User: Here are the starting sequences.

Target, a bacterial nucleotidyltransferase domain-containing protein: MKRIEDIDTGLKPQVIAAIRGVLLEYPEIESAILYGSRATGQWRRASDIDLTLTGKSLTYARLCEIDYELDELLLPWKIDLSILHQIKNPELVRRIEIDGVLLYEAHTKDETVTPSVSGNTS

Binder, an 87-residue minibinder: SRRRILRRRIKRIIRRFRFFRRVYEYYRRYFRRRGIPPDSPPGKLLKFIKNFLDNFAYWYEYFWDLFKRNNNEKILIIMVIFFLFFL

Modelled complex:
Amino acid sequence: MKRIEDIDTGLKPQVIAAIRGVLLEYPEIESAILYGSRATGQWRRASDIDLTLTGKSLTYARLCEIDYELDELLLPWKIDLSILHQIKNPELVRRIEIDGVLLYEAHTKDETVTPSVSGNTS
Amino acid sequence: SRRRILRRRIKRIIRRFRFFRRVYEYYRRYFRRRGIPPDSPPGKLLKFIKNFLDNFAYWYEYFWDLFKRNNNEKILIIMVIFFLFFL
């Protein structure tokens, strides 16, 4: 799957970092996949952010909490948030698999930047 | 609290911006289907509206980035004042 750094999504690095910062708070999230116009390079400045989450422990209640926290970022774009395994439209799932861009992945966090410094502040 | 009130006002500004953007996209498609010339008075008005919305997005992103870098409540106040048109 393509990585967000390799695609022109029209989102500044600070915006991507802010979204990742919210997602980090939820260990149920294994990954977050950007799809739609921003993933294919067909975005306009005001295009929505189409984001789907992976994680077998994700629930609708947690999705609502995540959606609330993303809304608190005060971004000008609407974030359409979903859970990949709950999407019933097979054509949409296939398009996400083909065109999707990896925005966040919990299992490959940079160990030298995050865990040794931030994790020891407890 | 003041921070909560400011955030609520900024959310209102964002929602109104999103609404106006959706209205613009509707009329852009409508003008395209009807063959209304871009040089006509309604076509020029539509272009002006597009440029206004794009400038809004640019300046909002600028102040948003400044707020995230500084986490300063005064920047939220500036954003509310600057974008008062959308309240």

Where do they meet?

Expert: The binder's first two helices cover a site made largely of two target loops, R44 to D48 and L74 to K78. Target residues D71 to L73 and a stretch from G10 to A18 complete it. Every structure and binding effect here comes from computation, with none of it measured.

User: Taking the starting design as the incumbent, the best so far, what does F17R do? Binder F17, in helix 1, rests against target A46.

Expert: The variant ranks worse, and no reliable binding pose emerges. Arginine probably makes a poor substitute for an aromatic ring against a small nonpolar side chain.

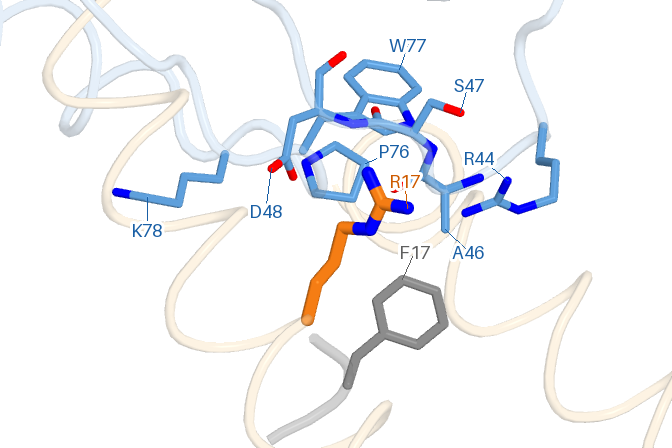
F17R overlaid on the incumbent's pose near target A46 and P76, with the old side chain gray, the new one orange and target residues blue. These views use one predicted model apiece and draw its polar contacts as dashes; the text follows the consensus of the predictions, so the two can differ.

User: What about R22W with Y60R? Binder R22 grazes target K78, while Y60, in helix 2, hydrogen-bonds to the target's L74 backbone and packs against L74 and P76.

Expert: The modelled interface deteriorates, leaving the binder's placement uncertain. Losing the tyrosine's ring and hydroxyl is the likelier cause, though neither mutation is tested alone.

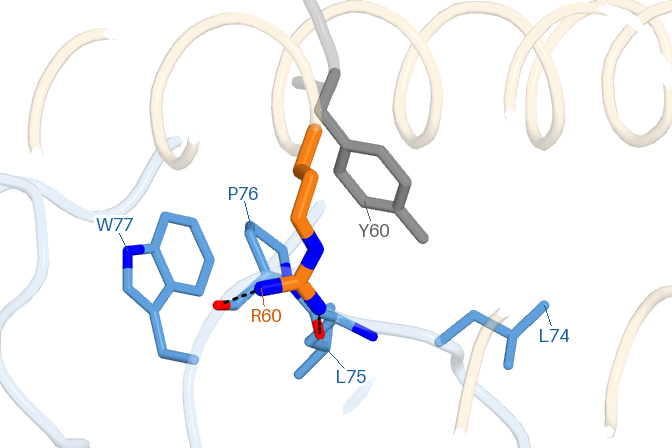
Y60R beside target L74 to W77.

User: And I10V with E61L? Binder I10 brushes target L74, and E61 forms a salt bridge with target R45 and lies against W77.

Expert: This pair ranks worse and yields no dependable pose. Leucine cannot keep the salt bridge, which may explain it, but the valine could also contribute.

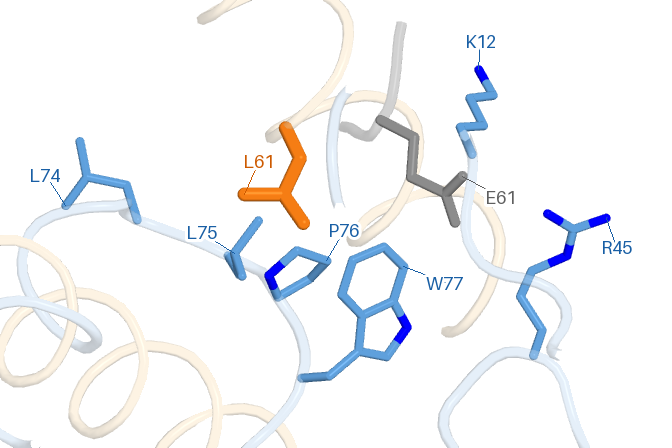
E61L on the incumbent's pose, near target K12, R45 and W77.

User: What if that light contact between binder I10 and target L74 is changed alone, with I10L?

Expert: The ranking is essentially unchanged, and the starting design stays the incumbent. Leucine skims target L74 just as isoleucine does, so this peripheral position seems to accept either shape.

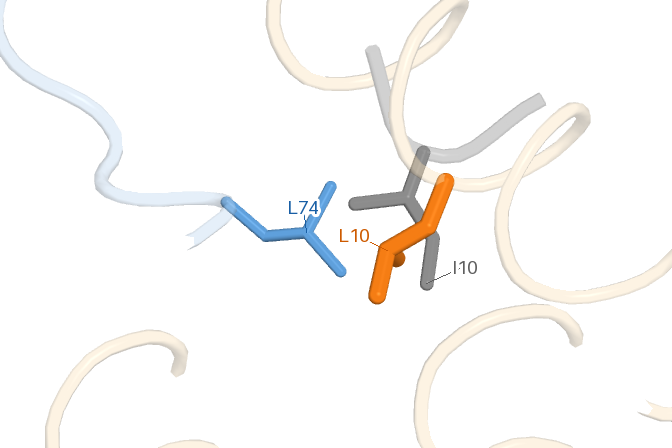
I10L next to target L74.

User: How about E25D with K50G? Binder E25, in helix 1, makes a salt bridge with target R44, and K50, in helix 2, has no lasting target contact.

Expert: The modelled interface improves greatly, and this variant becomes the incumbent. D25 has no stable target contact, but the G50 backbone hydrogen-bonds to target R44. Binder D54 gains a hydrogen bond to the target's A46 backbone, and binder E61 now packs against target K12 and bonds to its backbone. Removing the lysine may let helix 2 settle closer to the positively charged loop, although the two mutations' shares cannot be separated.

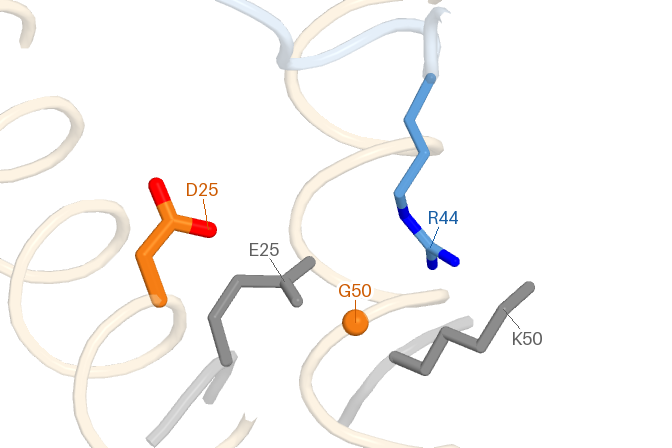
K50G and E25D with target R44.

User: What happens with I14V? Binder I14 sits against target L74 and P76.

Expert: The modelled interaction gets weaker. Valine only grazes target L74, L75 and P76, and binder F17 loses its contact with target A46. Being one carbon shorter apparently leaves this hydrophobic patch underfilled.

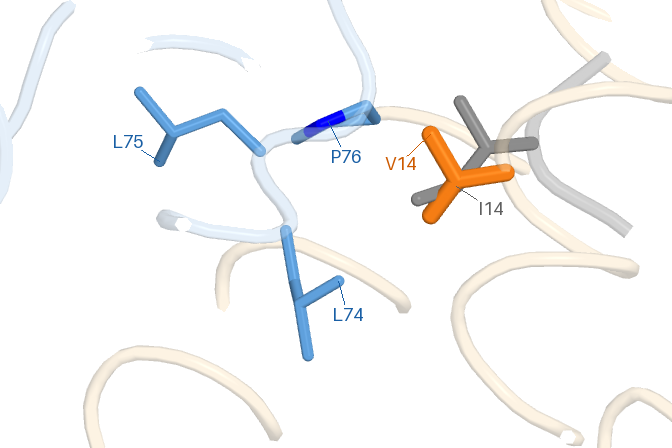
I14V facing target L74, L75 and P76.

User: And K11Q with R21M? Binder K11 pairs with target E72 and leans on L74. Binder R21 pairs with target D48, packs against A46 and hydrogen-bonds to its backbone.

Expert: Together they are predicted to weaken binding sharply. Both new residues keep the packing, but the salt bridges and hydrogen bond vanish, and helix 2 loses contacts with target K12 and Q14. Nonpolar contact seems insufficient without the charges, though the cost of each mutation is unknown.

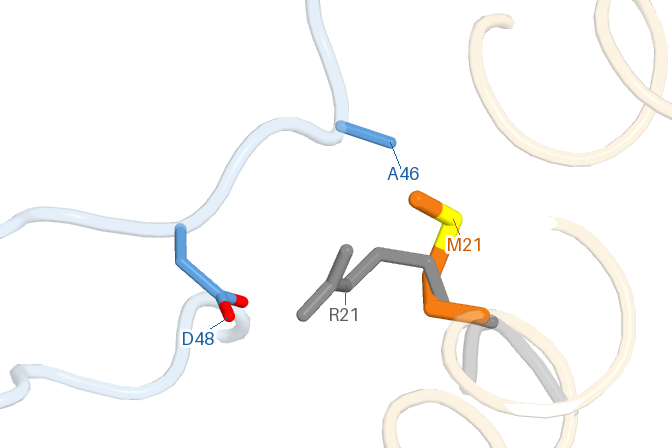
R21M near target A46 and D48.

User: What about R7T with L53M? Binder R7 makes a salt bridge with target E72, hydrogen-bonds to its backbone and touches L74. Binder L53 just reaches target A46.

Expert: The variant ranks worse. T7 keeps target L74 but loses E72, while M53 still only brushes target A46. Binder F17 and R69 also lose their packing on target A46 and Q14, respectively. Threonine's lack of reach and charge is the more obvious suspect.

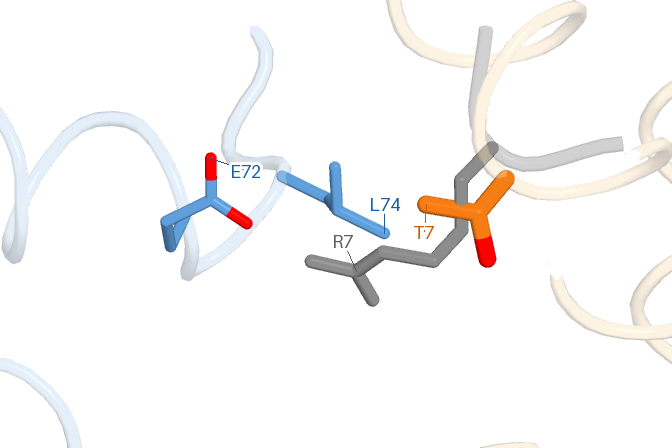
R7T beside target E72 and L74.

User: How does A57S fare? Binder A57, in helix 2, nestles against target R45 and A46.

Expert: It is predicted to weaken binding. Serine keeps both contacts, but binder E61 loses its bond to the target's K12 backbone and its packing on V15. A hydroxyl in this snug spot may nudge the helix out of place.

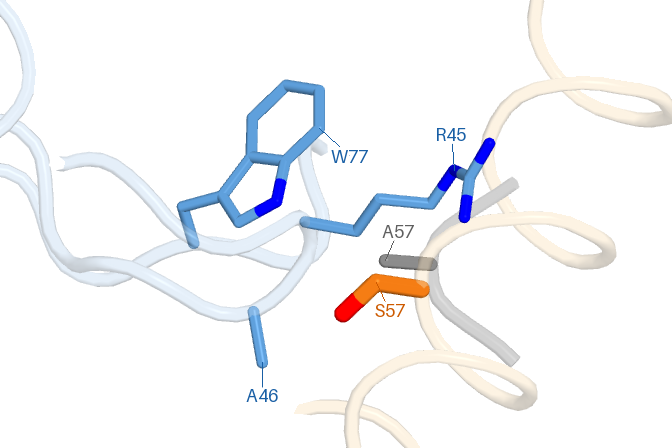
A57S with target R45, A46 and W77.

User: And K11I with R18K? Binder K11 engages target E72 and L74. Binder R18 hydrogen-bonds to the backbone of target L75, P76 and W77 and rests on K78.

Expert: The modelled interface deteriorates badly, with no trustworthy pose. Isoleucine cannot form a salt bridge, and lysine lacks arginine's broad fan of hydrogen-bond donors. Either loss could be responsible.

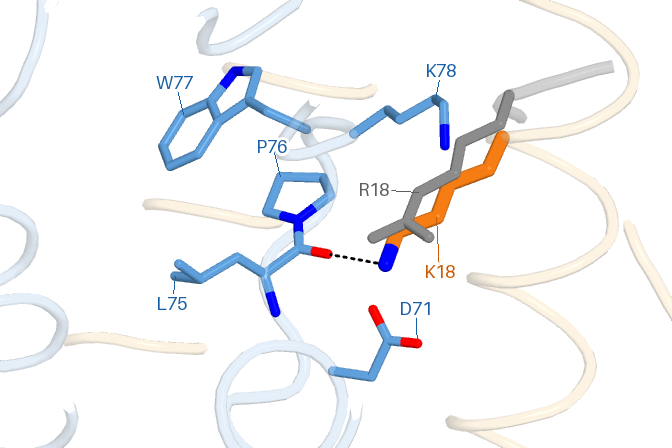
R18K near target D71 and L75 to K78.

User: What of E61R with Y62P? Binder E61 bonds to the target's K12 backbone and packs against K12, V15 and W77, while binder Y62 lightly touches target K12.

Expert: This ranks far worse, and the binder finds no convincing placement. Arginine brings positive charge near target K12 and R45, and proline tends to break helices, so both are plausible causes.

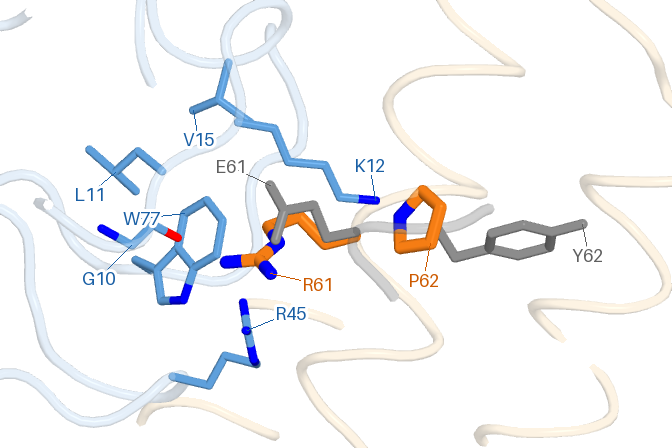
E61R and Y62P on the incumbent's pose, near target K12, V15, R45 and W77.

User: How about F17A with L53F? Binder F17 now lies against target A46 and P76, and L53 skims target A46.

Expert: The modelled interaction gets much weaker, and the pose is unresolved. A ring at binder position 53 apparently cannot replace the one at 17, and it may add crowding of its own.

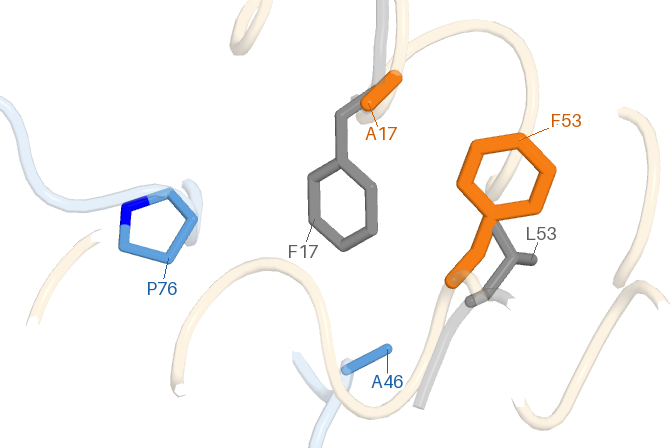
F17A and L53F on the incumbent's pose, with target A46 and P76.

User: And D54Q with D65Y? Binder D54 packs against target R44 and R45, forms a salt bridge with R44 and bonds to the A46 backbone. Binder D65 touches target Q14.

Expert: The pair is predicted to weaken binding greatly, and no credible pose remains. Glutamine is longer and uncharged, which probably suits the arginine loop poorly, but the tyrosine may share the blame.

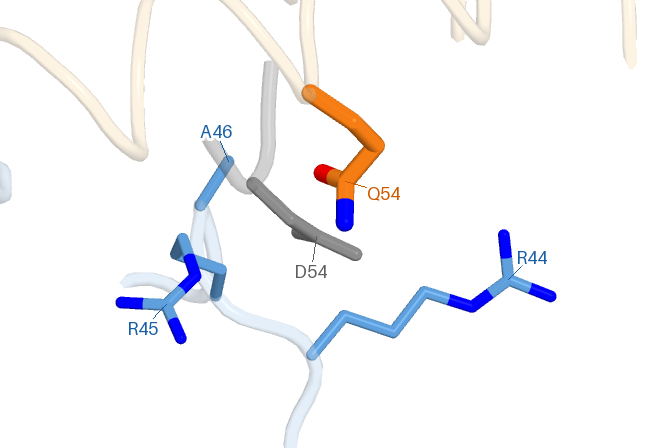
D54Q beside target R44, R45 and A46.

User: What does R21K do? Binder R21 has the salt bridge with target D48, plus packing and a backbone hydrogen bond at A46.

Expert: The modelled interaction gets stronger, making this the incumbent. Lysine keeps the salt bridge and packing but drops the hydrogen bond. Binder R18 gains packing on target W77, binder E61 regains its salt bridge with target R45, and binder D65 shifts from target Q14 to K12. The slimmer side chain may let its neighbours fit better while preserving the charge.

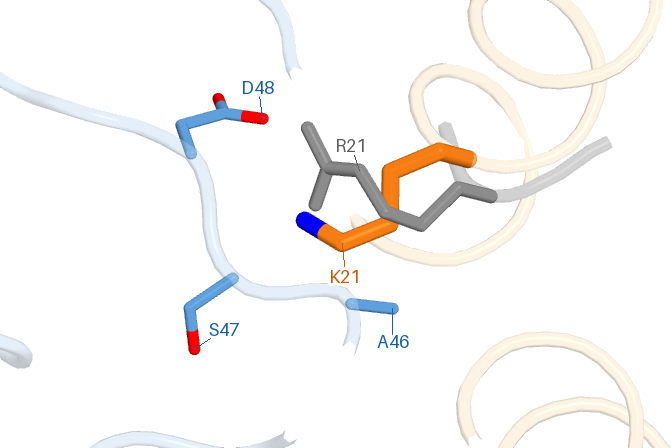
R21K with target A46, S47 and D48.

User: What about G50S? Binder G50 hydrogen-bonds to target R44 through its backbone.

Expert: It ranks far worse, with no reliable pose. Serine has the same backbone groups, so the likely problem is that even a small side chain obstructs the close approach to target R44.

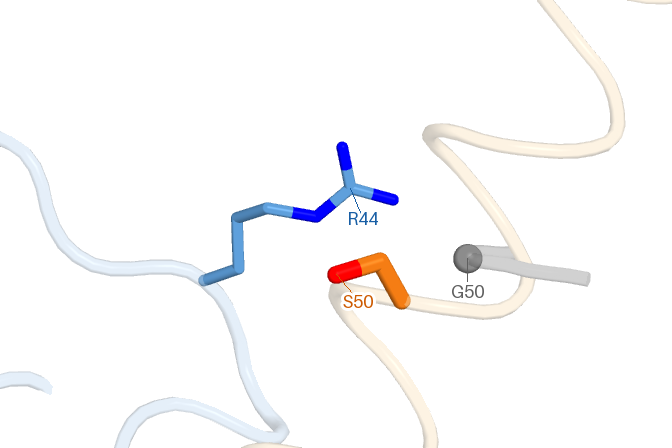
G50S on the incumbent's pose, next to target R44.

User: And K47E with F85V? Neither binder K47, in helix 2, nor F85, in helix 3, holds a persistent contact with the target.

Expert: The modelled interface deteriorates severely, and the placement becomes uncertain. The contacts do not explain this, though an effect on the binder's own fold is possible.

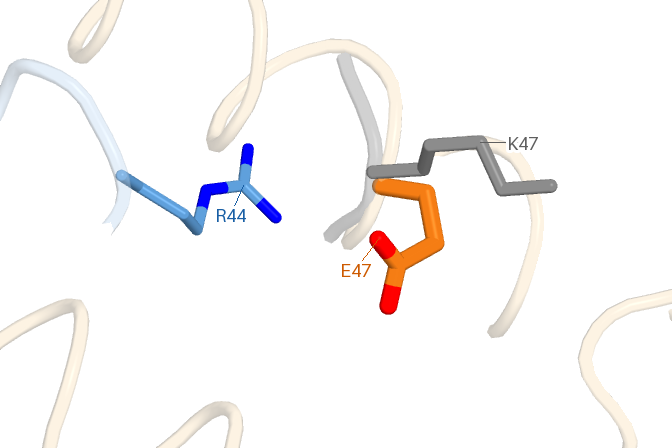
K47E on the incumbent's pose, with target R44.

User: How does K21I fare? Binder K21 pairs with target D48 and rests against A46.

Expert: The variant is predicted to weaken binding substantially. Isoleucine still packs against target A46, and binder R22 takes over the salt bridge to target D48. However, binder F17, N51 and E61 lose interactions with target A46, R44 and K12, respectively. With the methionine variant, this suggests that the positive charge belongs at position 21 itself.

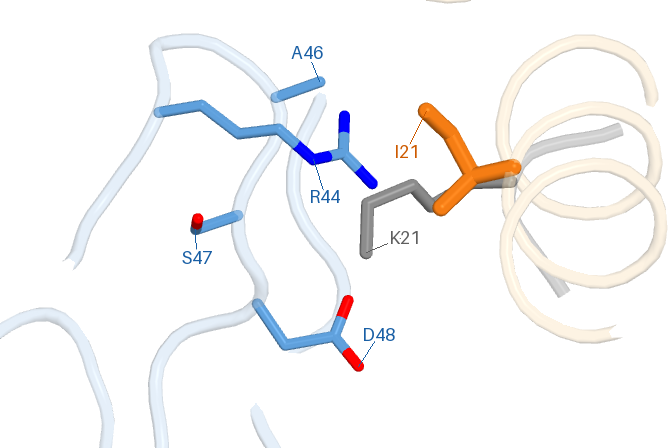
K21I near target R44, A46, S47 and D48.

User: And D54G? Binder D54 holds target R44 by a salt bridge, packs against R44 and R45 and bonds to the A46 backbone.

Expert: The modelled interaction gets far weaker. Glycine only grazes target R45 and A46. Binder K21 gains a bond to the target's A46 backbone, but binder R28 comes up against the like-charged target R44. Binder R7 loses its salt bridge, and F17 and R18 lose some packing. The aspartate appears to anchor this loop and so steady the wider interface.

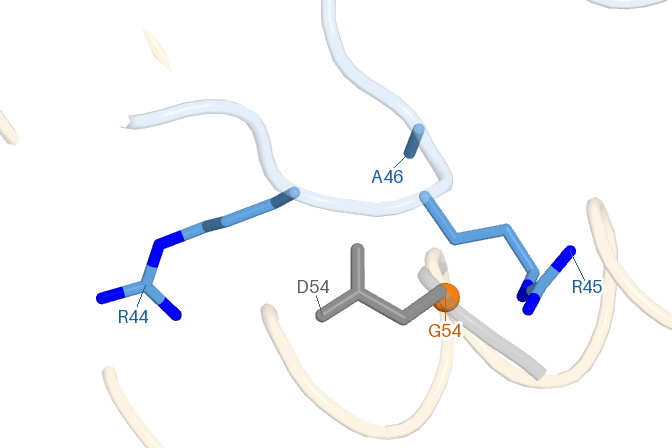
D54G facing target R44, R45 and A46.

User: Which design is best overall?

Expert: The incumbent carrying R21K, E25D and K50G ranks far better than the start, and its interface is predicted with confidence.

Its sequence is: SRRRILRRRIKRIIRRFRFFKRVYDYYRRYFRRRGIPPDSPPGKLLKFIGNFLDNFAYWYEYFWDLFKRNNNEKILIIMVIFFLFFL

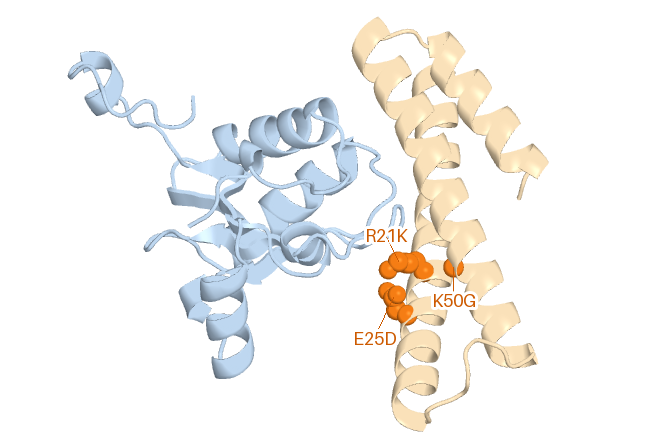
The whole final complex, with the target pale blue, the binder pale orange and the side chains that differ from the start as orange spheres.

User: What does this target want from a binder?

Expert: At the target's R44 to D48 loop, the predictions favor glycine at binder position 50, aspartate at 54, alanine at 57 and a positive charge at 21, with lysine ahead of arginine. Against target L74, P76 and A46, they favor ample hydrophobic side chains, namely binder I14 and F17. Each of these preferences has support from a single mutation.

Paired mutations give less certain support for binder R7 and K11 at target E72, binder R18 and Y60 along the target's L74 to W77 backbone, and binder E61 between target K12 and R45. Binder W64 packs against target Q14, V15, A18 and L75 but is never varied.

The predictions argue against adding a side chain at binder position 50, putting a hydroxyl at 57, shrinking 14, placing a charge at 17, or removing the charges at 21 and 54.